# Substitutions in a nanobody against adenosylcobinamide kinase

The target is adenosylcobinamide kinase from an uncultured Clostridium species.

Target sequence: MILITGGAFQGKRTYAMEHFQLTADDFVNGADCAEADLFQAKAVTDFQEYVRRVLKEGGDASTLAETLYTENPDILVITNELGSGVIPADPFDRQWREASGRAACDLAKYAVEVYRVVCGIGTVIKE

Starting nanobody, numbered sequentially: DVQLQASGGGSVQAGGSLRLSCVASQNLKLFSLLGWYRQVPGSQRERVALIFGDTAVYAGSVEGRFTISRDNAKNSIYLQMNNLKPEDSAVYYCRAARIESYWGQGTQVTVSS

Structure prediction before any mutation:
């Protein structure tokens, strides 16, 4: 498993494609992929949106990282840092921010490498 | 515990070829990442080539000259190095990783002009 994190619009997908020689067809999108596609994919973008979907369906987001690693240990995962900014008024959006952050921490434990991308520049934070 | 034994280093003239080998003490299918790295004294270790899942990835400086491969039956990782240049001189380290990384002891490659 490889984890790529960073803020929205920082060029994470382009970095992954160049640094790991992936093409656009290698990605599934966390916003709309089936669970079965996630377990077969080379890469997933917007994993925080998959966390959002699980929470909206009343699912348990605390096991997502372990399940994904168990089913697909060779996946490259791209996720947004849901950072400090305007605190959402909606209790669900606060739950989503926390769950996404915890999922990213758990993914980082399973990942062989972790990258942070800022302005299209990747930094190795775990190797 | 995983142990990696690197070999195949040596001295060669520019334009020559070498094949590095790395034997793992465990089944290579256990690892998500297999790779070769190199280090010149006074510099940071750099990635030369890796296999992640079923995809091989190369540093731009070695693309078209080096080929990483694996033999799961022999638990071995290889680096075929062709058209060697003096700037390829380094200690080469193999890596196997799943959650944790395991490193070989290194093998010296020296390319003379």
């Amino acid at each position: 498993m490889i984890l790529i994190t960073g803020g929205a619009f920082q060029g994470k997908r382009t970095y992954a494609m160049e640094h790991f020689q992936l093409t656009a067809d290698d990605f599934v999108n966390g916003a709309d992929c089936a669970e079965a596609d996630l377990f077969q994919a080379k890469a997933v973008t917007d994993f925080q949106e998959y966390v959002r979907r699980v929470l909206k369906e009343g699912g348990d987001a605390s096991t997502l990282a372990e399940t994904l690693y168990t089913e697909n240990p060779d996946i490259l995962v791209i996720t947004n840092e849901l950072g400090s900014g305007v605190i959402p008024a909606d209790p669900f959006d606060r739950q989503w921010r926390e769950a996404s952050g915890r999922a990213a921490c758990d993914l980082a434990k399973y990942a062989v490498e972790v990258y942070r991308v800022v302005c299209g520049i990747g930094t190795v934070i775990k190797e | 515990d995983v142990q990696l034994q690197a070999s195949g280093g040596g001295s060669v003239q520019a334009g020559g070829s070498l094949r590095l080998s790395c034997v793992a003490s465990q089944n290579l299918k256990l690892f998500s990442l297999l790779g070769w790295y190199r280090q010149v004294p006074g510099s940071q270790r750099e990635r030369v080539a890796l296999i992640f899942g079923d995809t091989a990835v190369y540093a731009g400086s070695v693309e078209g000259r080096f080929t990483i491969s694996r033999d799961n039956a022999k638990n071995s990782i290889y680096l075929q190095m062709n058209n060697l240049k003096p700037e390829d001189s380094a200690v080469y380290y193999c890596r196997a990783a799943r959650i944790e990384s395991y490193w070989g002891q290194g093998t010296q490659v020296t390319v003379s002009s």

All structures and outcomes here are computed predictions, and none is measured.

## Candidate 1: G53→Q

How would a binder carrying G53→Q fare against the starting design?

Result: Likely on par. In CDR2, glutamine adds hydrogen bonds to the backbone of target K42 and D74, but binder F52 loses contact with target M1 and I75, perhaps cancelling the gain. The start remains the working design.

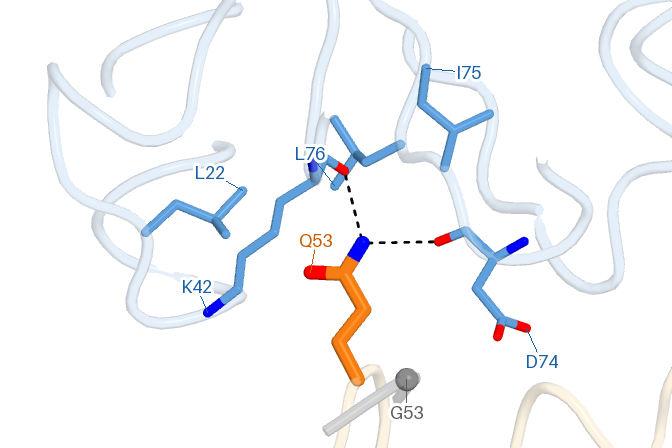
G53→Q beside target K42 and D74, with the old side chain gray, the new orange and target residues blue. Dashes in these pictures mark polar contacts in a single prediction; the text goes by what most predictions agree on, which may be fewer bonds.

## Candidate 2: F52→M + G53→H + V57→Y + I99→Q

Does this combination compromise recognition of the target?

Result: Yes, severely, in the prediction. Binder F52, V57 and I99 all rest against largely hydrophobic target patches. Their replacements yield no reliable pose, so none can be singled out.

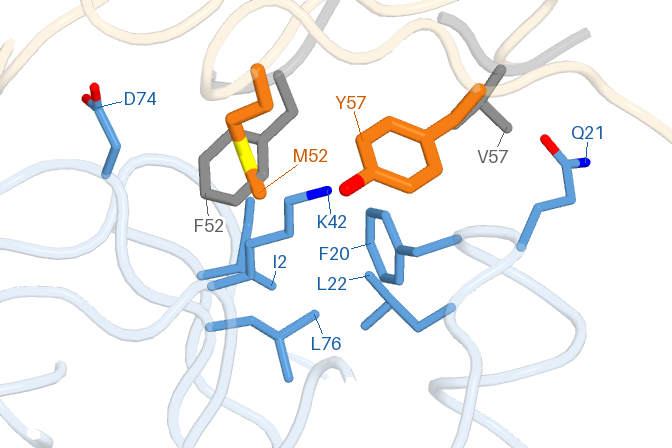
F52→M + V57→Y near target I2, F20 and Q21.

## Candidate 3: F52→W + G53→Q + V57→I + I99→K

Is binding preserved with these substitutions?

Result: Predicted binding is preserved and improved, making this the working design. Tryptophan keeps target I2, trades M1 and I75 for F20, L22 and L76, and hydrogen-bonds to the D74 backbone. Binder Q53 makes its backbone bonds again, while I57 and K99 keep their predecessors' partners. The larger ring, with its NH donor, plausibly suits this hydrophobic patch, though its effect is not isolated.

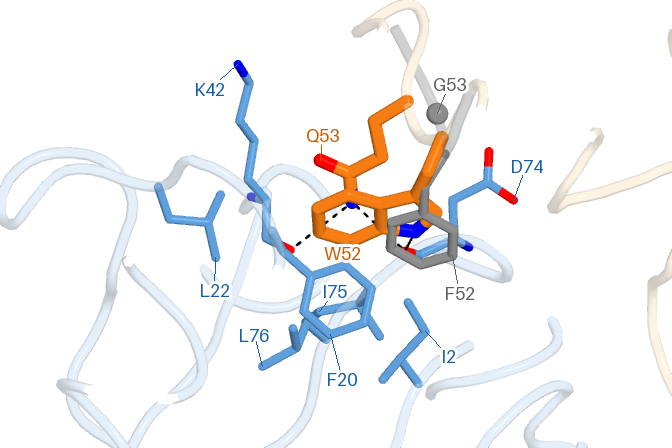
F52→W + G53→Q among target F20, L22, K42, D74 and L76.

## Candidate 4: L50→M + A56→Y + I57→T + R98→I

Does this candidate retain, exceed or fall short of the working design's binding?

Result: It is predicted to fall far short. The smaller, polar threonine loses target F20, although binder M50 now reaches it. Binder positions 56 and 98 remain peripheral. Lost hydrophobic contact at 57 may contribute.

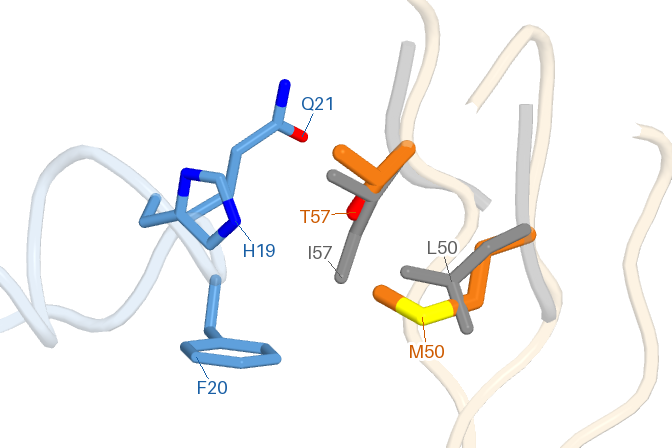
I57→T + L50→M beside target H19, F20 and Q21.

## Candidate 5: L33→M + L50→M + R98→S + K99→D

Is this candidate at least as good as the working design?

Result: Yes, a predicted match, though it is not carried forward. Binder M33 keeps target V112, M50 reaches target F20, and S98 stays marginal. Aspartate at 99 still lies against target Y69 and Y110, suggesting that positive charge is dispensable there.

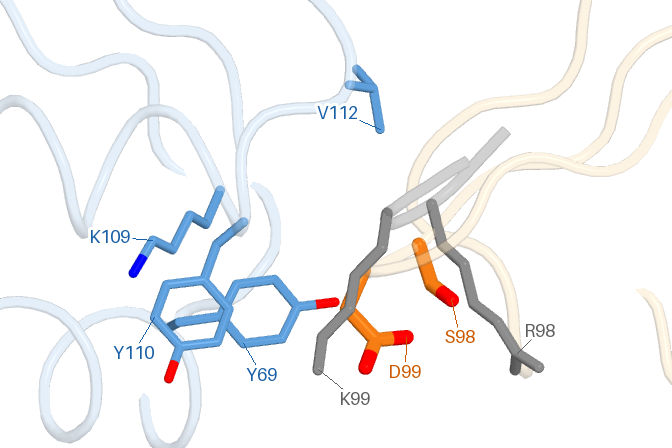
K99→D + R98→S near target Y69, Y110 and V112.

## Candidate 6: I57→F

Would swapping in I57→F be an upgrade for binding?

Result: No, a predicted downgrade. Phenylalanine meets target F20 and Q21 as isoleucine does. Elsewhere, hydrogen bonds to target H19, V112 and E113 disappear, though binder R47 gains a salt bridge. The bulkier ring may alter how the nanobody sits.

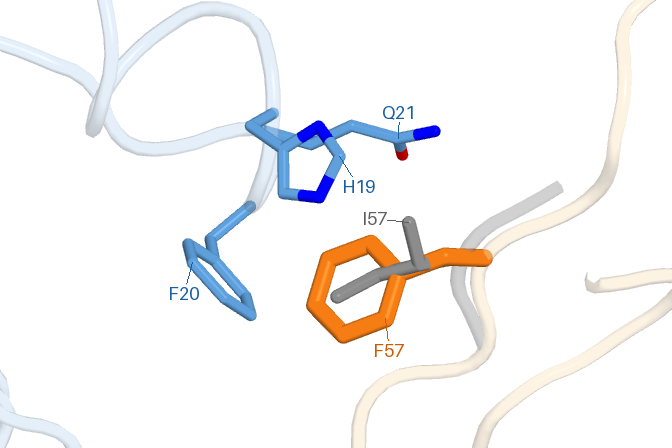
I57→F beside target F20 and Q21.

## Candidate 7: W52→S + A56→F + Y58→W + S101→R

Were the binder to carry these substitutions, how would it fare?

Result: Likely far worse than the working design. No dependable pose emerges. Binder positions 56, 58 and 101 only graze the target beforehand, so losing the large W52 ring is a plausible but unproven cause.

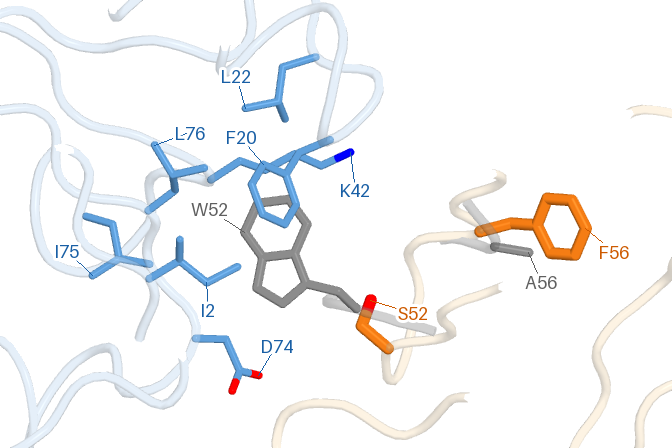
W52→S + A56→F laid onto the working design's pose, near target I2, F20 and L76.

## Candidate 8: S32→D + R95→Y

Does S32→D + R95→Y compromise recognition?

Result: Yes, predicted recognition suffers greatly. The model cannot place this binder with confidence. Judging from the old contacts, aspartate brings negative charge to target D74, serine's hydrogen-bond partner, and tyrosine cannot replace arginine's salt bridge to target E113.

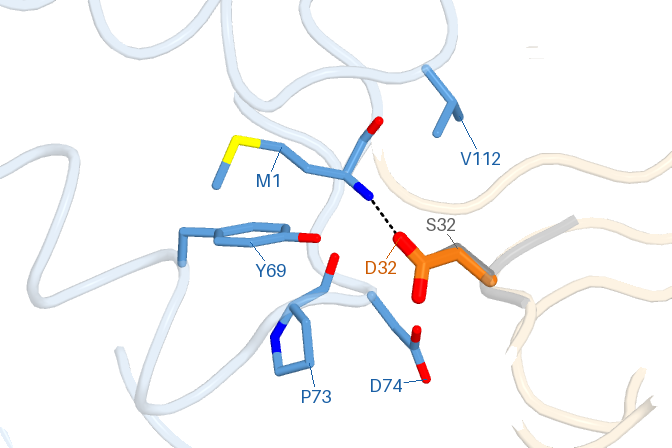
S32→D near target P73 and D74.

## Candidate 9: S32→W + Q53→D

Is binding preserved with S32→W + Q53→D?

Result: No, it is expected to drop sharply. Both original residues hydrogen-bond to target D74, and the new arrangement is uncertain. Tryptophan may crowd that site, while aspartate may be repelled by it.

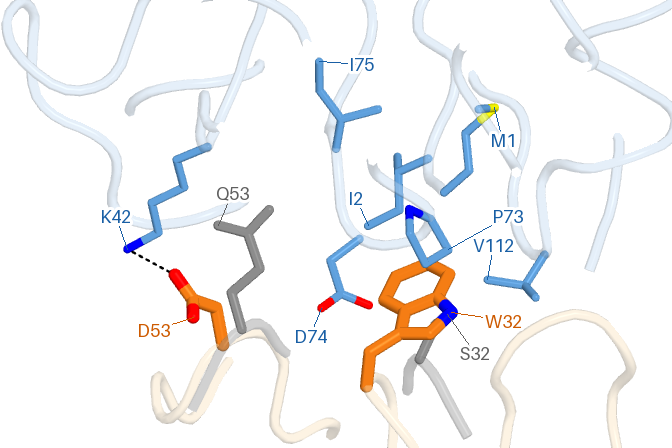
Q53→D + S32→W around target K42, P73 and D74.

## Candidate 10: Q53→Y + R95→S

Does Q53→Y + R95→S retain, exceed or fall short of the working design's binding?

Result: It falls short in the prediction. Tyrosine still touches target K42 and D74 but lacks glutamine's bonds to their backbone. Serine gives up the salt bridge to target E113, and the pose shifts. Either loss could matter.

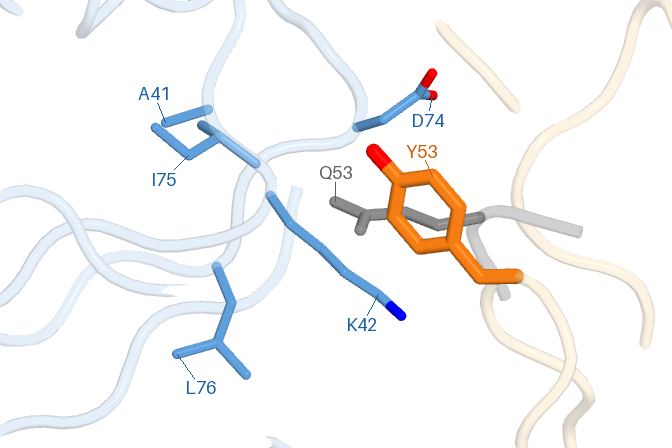
Q53→Y beside target K42 and D74.

## Candidate 11: A97→G

With the working design as the bar, does A97→G clear it?

Result: Yes, it is predicted to surpass it and becomes the working design. Removing this CDR3 methyl group reduces contact with target V112, but the backbone of binder R98 now hydrogen-bonds to that residue's backbone. Binder S32 also gains bonds to the backbone of target M1 and P73. Glycine may let the loop settle closer, outweighing contacts lost by binder Y37 and R95.

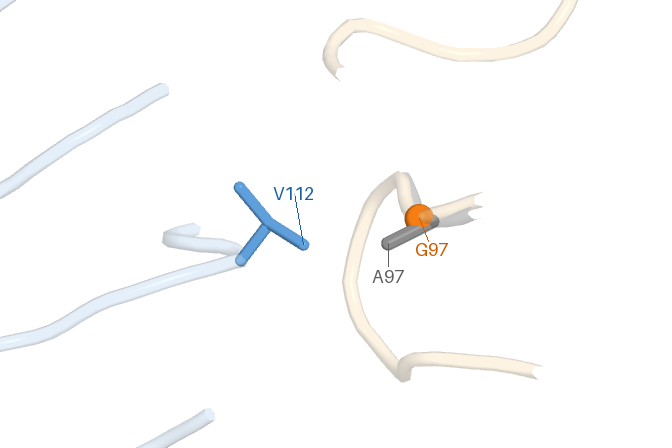
A97→G next to target V112.

## Candidate 12: G97→I + K99→I

Would G97→I + K99→I be an upgrade?

Result: No, a large predicted downgrade. No trustworthy pose is available. The starting design accommodates I99 against target Y69 and Y110, so suspicion falls on the branched bulk at 97, close to target V112.

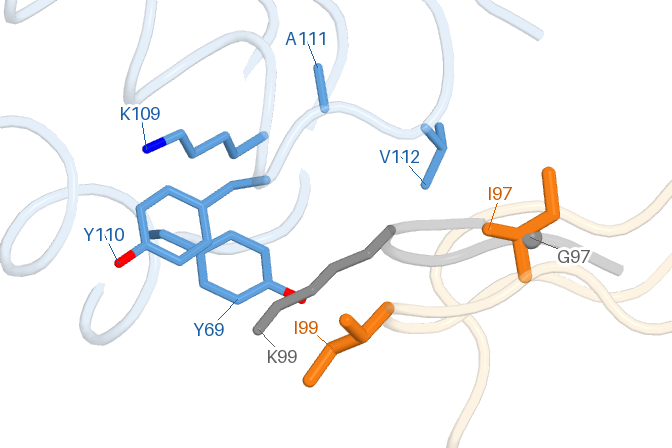
K99→I + G97→I near target Y69, Y110 and V112.

## Candidate 13: T55→R + S101→Y

How would a binder carrying T55→R + S101→Y fare?

Result: Likely worse than the working design. Both peripheral positions gain contacts: arginine forms a salt bridge with target D26, and tyrosine bonds to the target M1 backbone. However, arginine approaches positively charged target K42, and binder S32 loses its bonds to target M1 and P73. These costs may outweigh the additions.

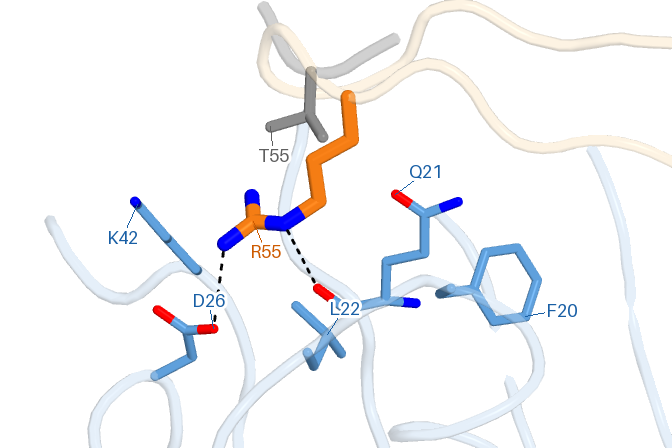
T55→R among target Q21, D26 and K42.

## Candidate 14: L33→H + I57→S + G97→I + K99→W

Do these substitutions compromise recognition?

Result: Yes, heavily, according to the model. The pose is unresolved. Polar residues replace the hydrophobic partners of target V112 and F20, while CDR3 gains bulk, and any of these changes could hurt.

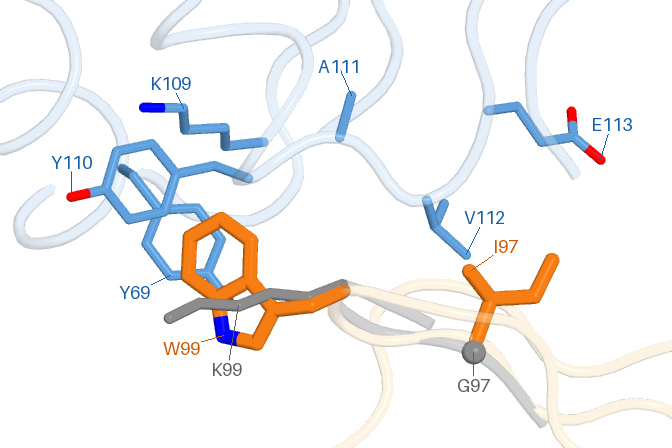
K99→W + G97→I laid onto the working design's pose, near target Y69, Y110 and V112.

## Candidate 15: L33→P + Q53→G

Is binding preserved with L33→P + Q53→G?

Result: No, predicted binding is greatly reduced. Glycine forfeits the bonds to target K42 and D74, while proline keeps target V112 but loses E113. Since glycine and glutamine perform alike in candidate 1, proline distorting CDR1 is a reasonable suspect, although the background now differs.

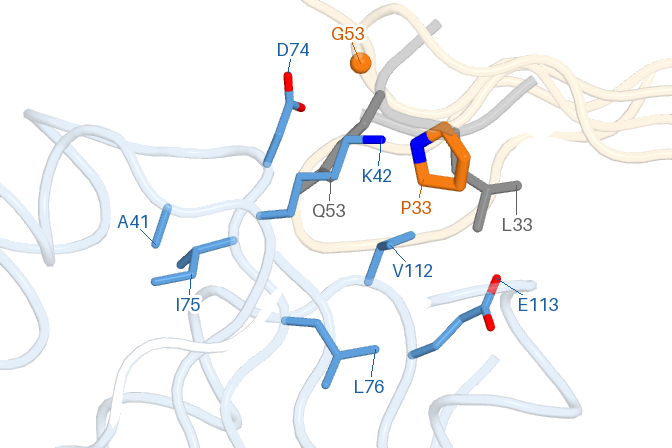
Q53→G + L33→P with target K42, D74, V112 and E113.

## Candidate 16: L33→F

Does L33→F retain, exceed or fall short of the working design's binding?

Result: It is expected to fall short. Phenylalanine adds target I2 to leucine's contacts, but the backbone bonds gained with G97 vanish. The ring may prop the neighboring loops away from the target.

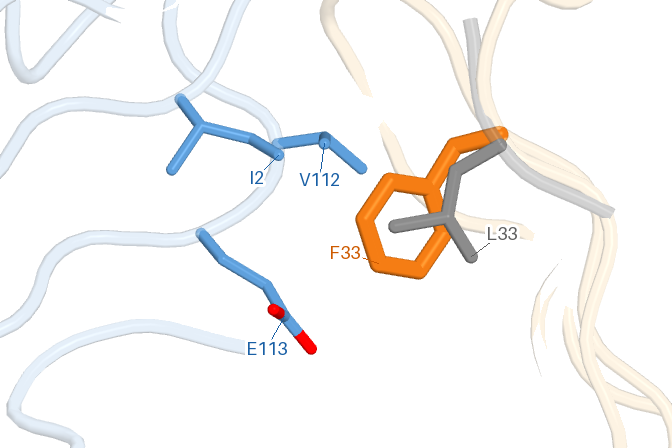
L33→F beside target I2, V112 and E113.

## Candidate 17: S32→T + T55→D + R95→H + G97→A

Does this combination at least match the working design?

Result: No, its predicted binding falls far short. Threonine keeps the bond to target D74, and aspartate pairs with target K42. Yet histidine loses the target E113 salt bridge, and the backbone bond from binder R98 to target V112 disappears as alanine returns. Those losses probably dominate.

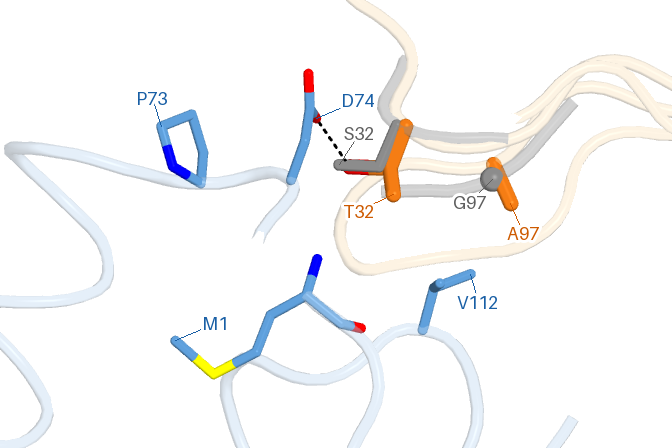
S32→T + G97→A near target M1, D74 and V112.

## Candidate 18: S32→D + R95→H

Would swapping in S32→D + R95→H be an upgrade?

Result: No, a steep predicted downgrade. Aspartate replaces serine's hydrogen bond to target D74 with a close pairing of negative charges, and histidine only brushes target E113. Both changes appear to suit these acidic residues poorly.

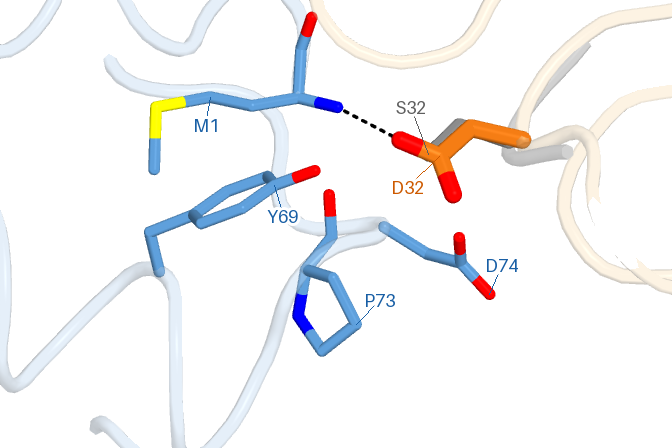
S32→D beside target M1, P73 and D74.

## Candidate 19: L33→V + T55→N

Were the binder to carry L33→V + T55→N, how would it fare?

Result: Likely better, and it becomes the working design. Valine keeps target V112 but loses E113, while position 55 exchanges a glancing contact with target Q21 for one with K42. The contacts do not explain the gain, and neither substitution is tested alone.

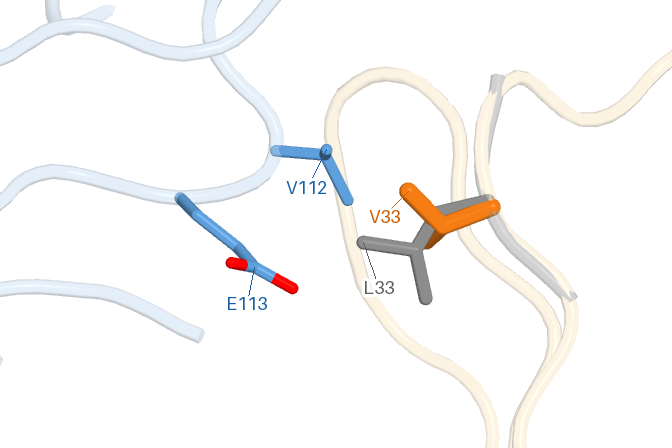
L33→V beside target V112 and E113.

## The final design

Candidate 19 is the overall best, with a confidently modelled interface and far better predicted binding than the start. It carries L33→V + F52→W + G53→Q + T55→N + V57→I + A97→G + I99→K.

Final sequence: DVQLQASGGGSVQAGGSLRLSCVASQNLKLFSVLGWYRQVPGSQRERVALIWQDNAIYAGSVEGRFTISRDNAKNSIYLQMNNLKPEDSAVYYCRAGRKESYWGQGTQVTVSS

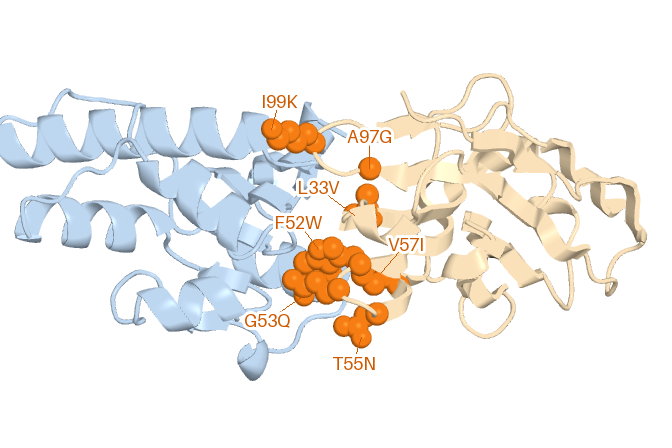
The final complex, with the target pale blue, the binder pale orange and side chains that differ from the start as orange spheres.

## What this target wants from a binder

In CDR2, the predictions favor a large aromatic at 52 against target I2, F20, L22 and L76, glutamine at 53 for the target backbone, and a branched aliphatic residue at 57 against target F20. In CDR1, they favor small, neutral serine at 32 beside target D74 and an aliphatic residue at 33 against target V112. Framework R47 engages target H19.

In CDR3, they favor arginine at 95 to pair with target E113 and glycine at 97, which seems to let the loop bond to the target V112 backbone. Position 99 covers target Y69 and Y110 and appears to tolerate either charge.

The predictions disfavor phenylalanine at 33 or 57. On the weaker evidence of combined substitutions, they also disfavor acids near target D74, proline at 33, bulk at 97 and any tested replacement of R95. Extra contacts alone do not ensure better predicted binding.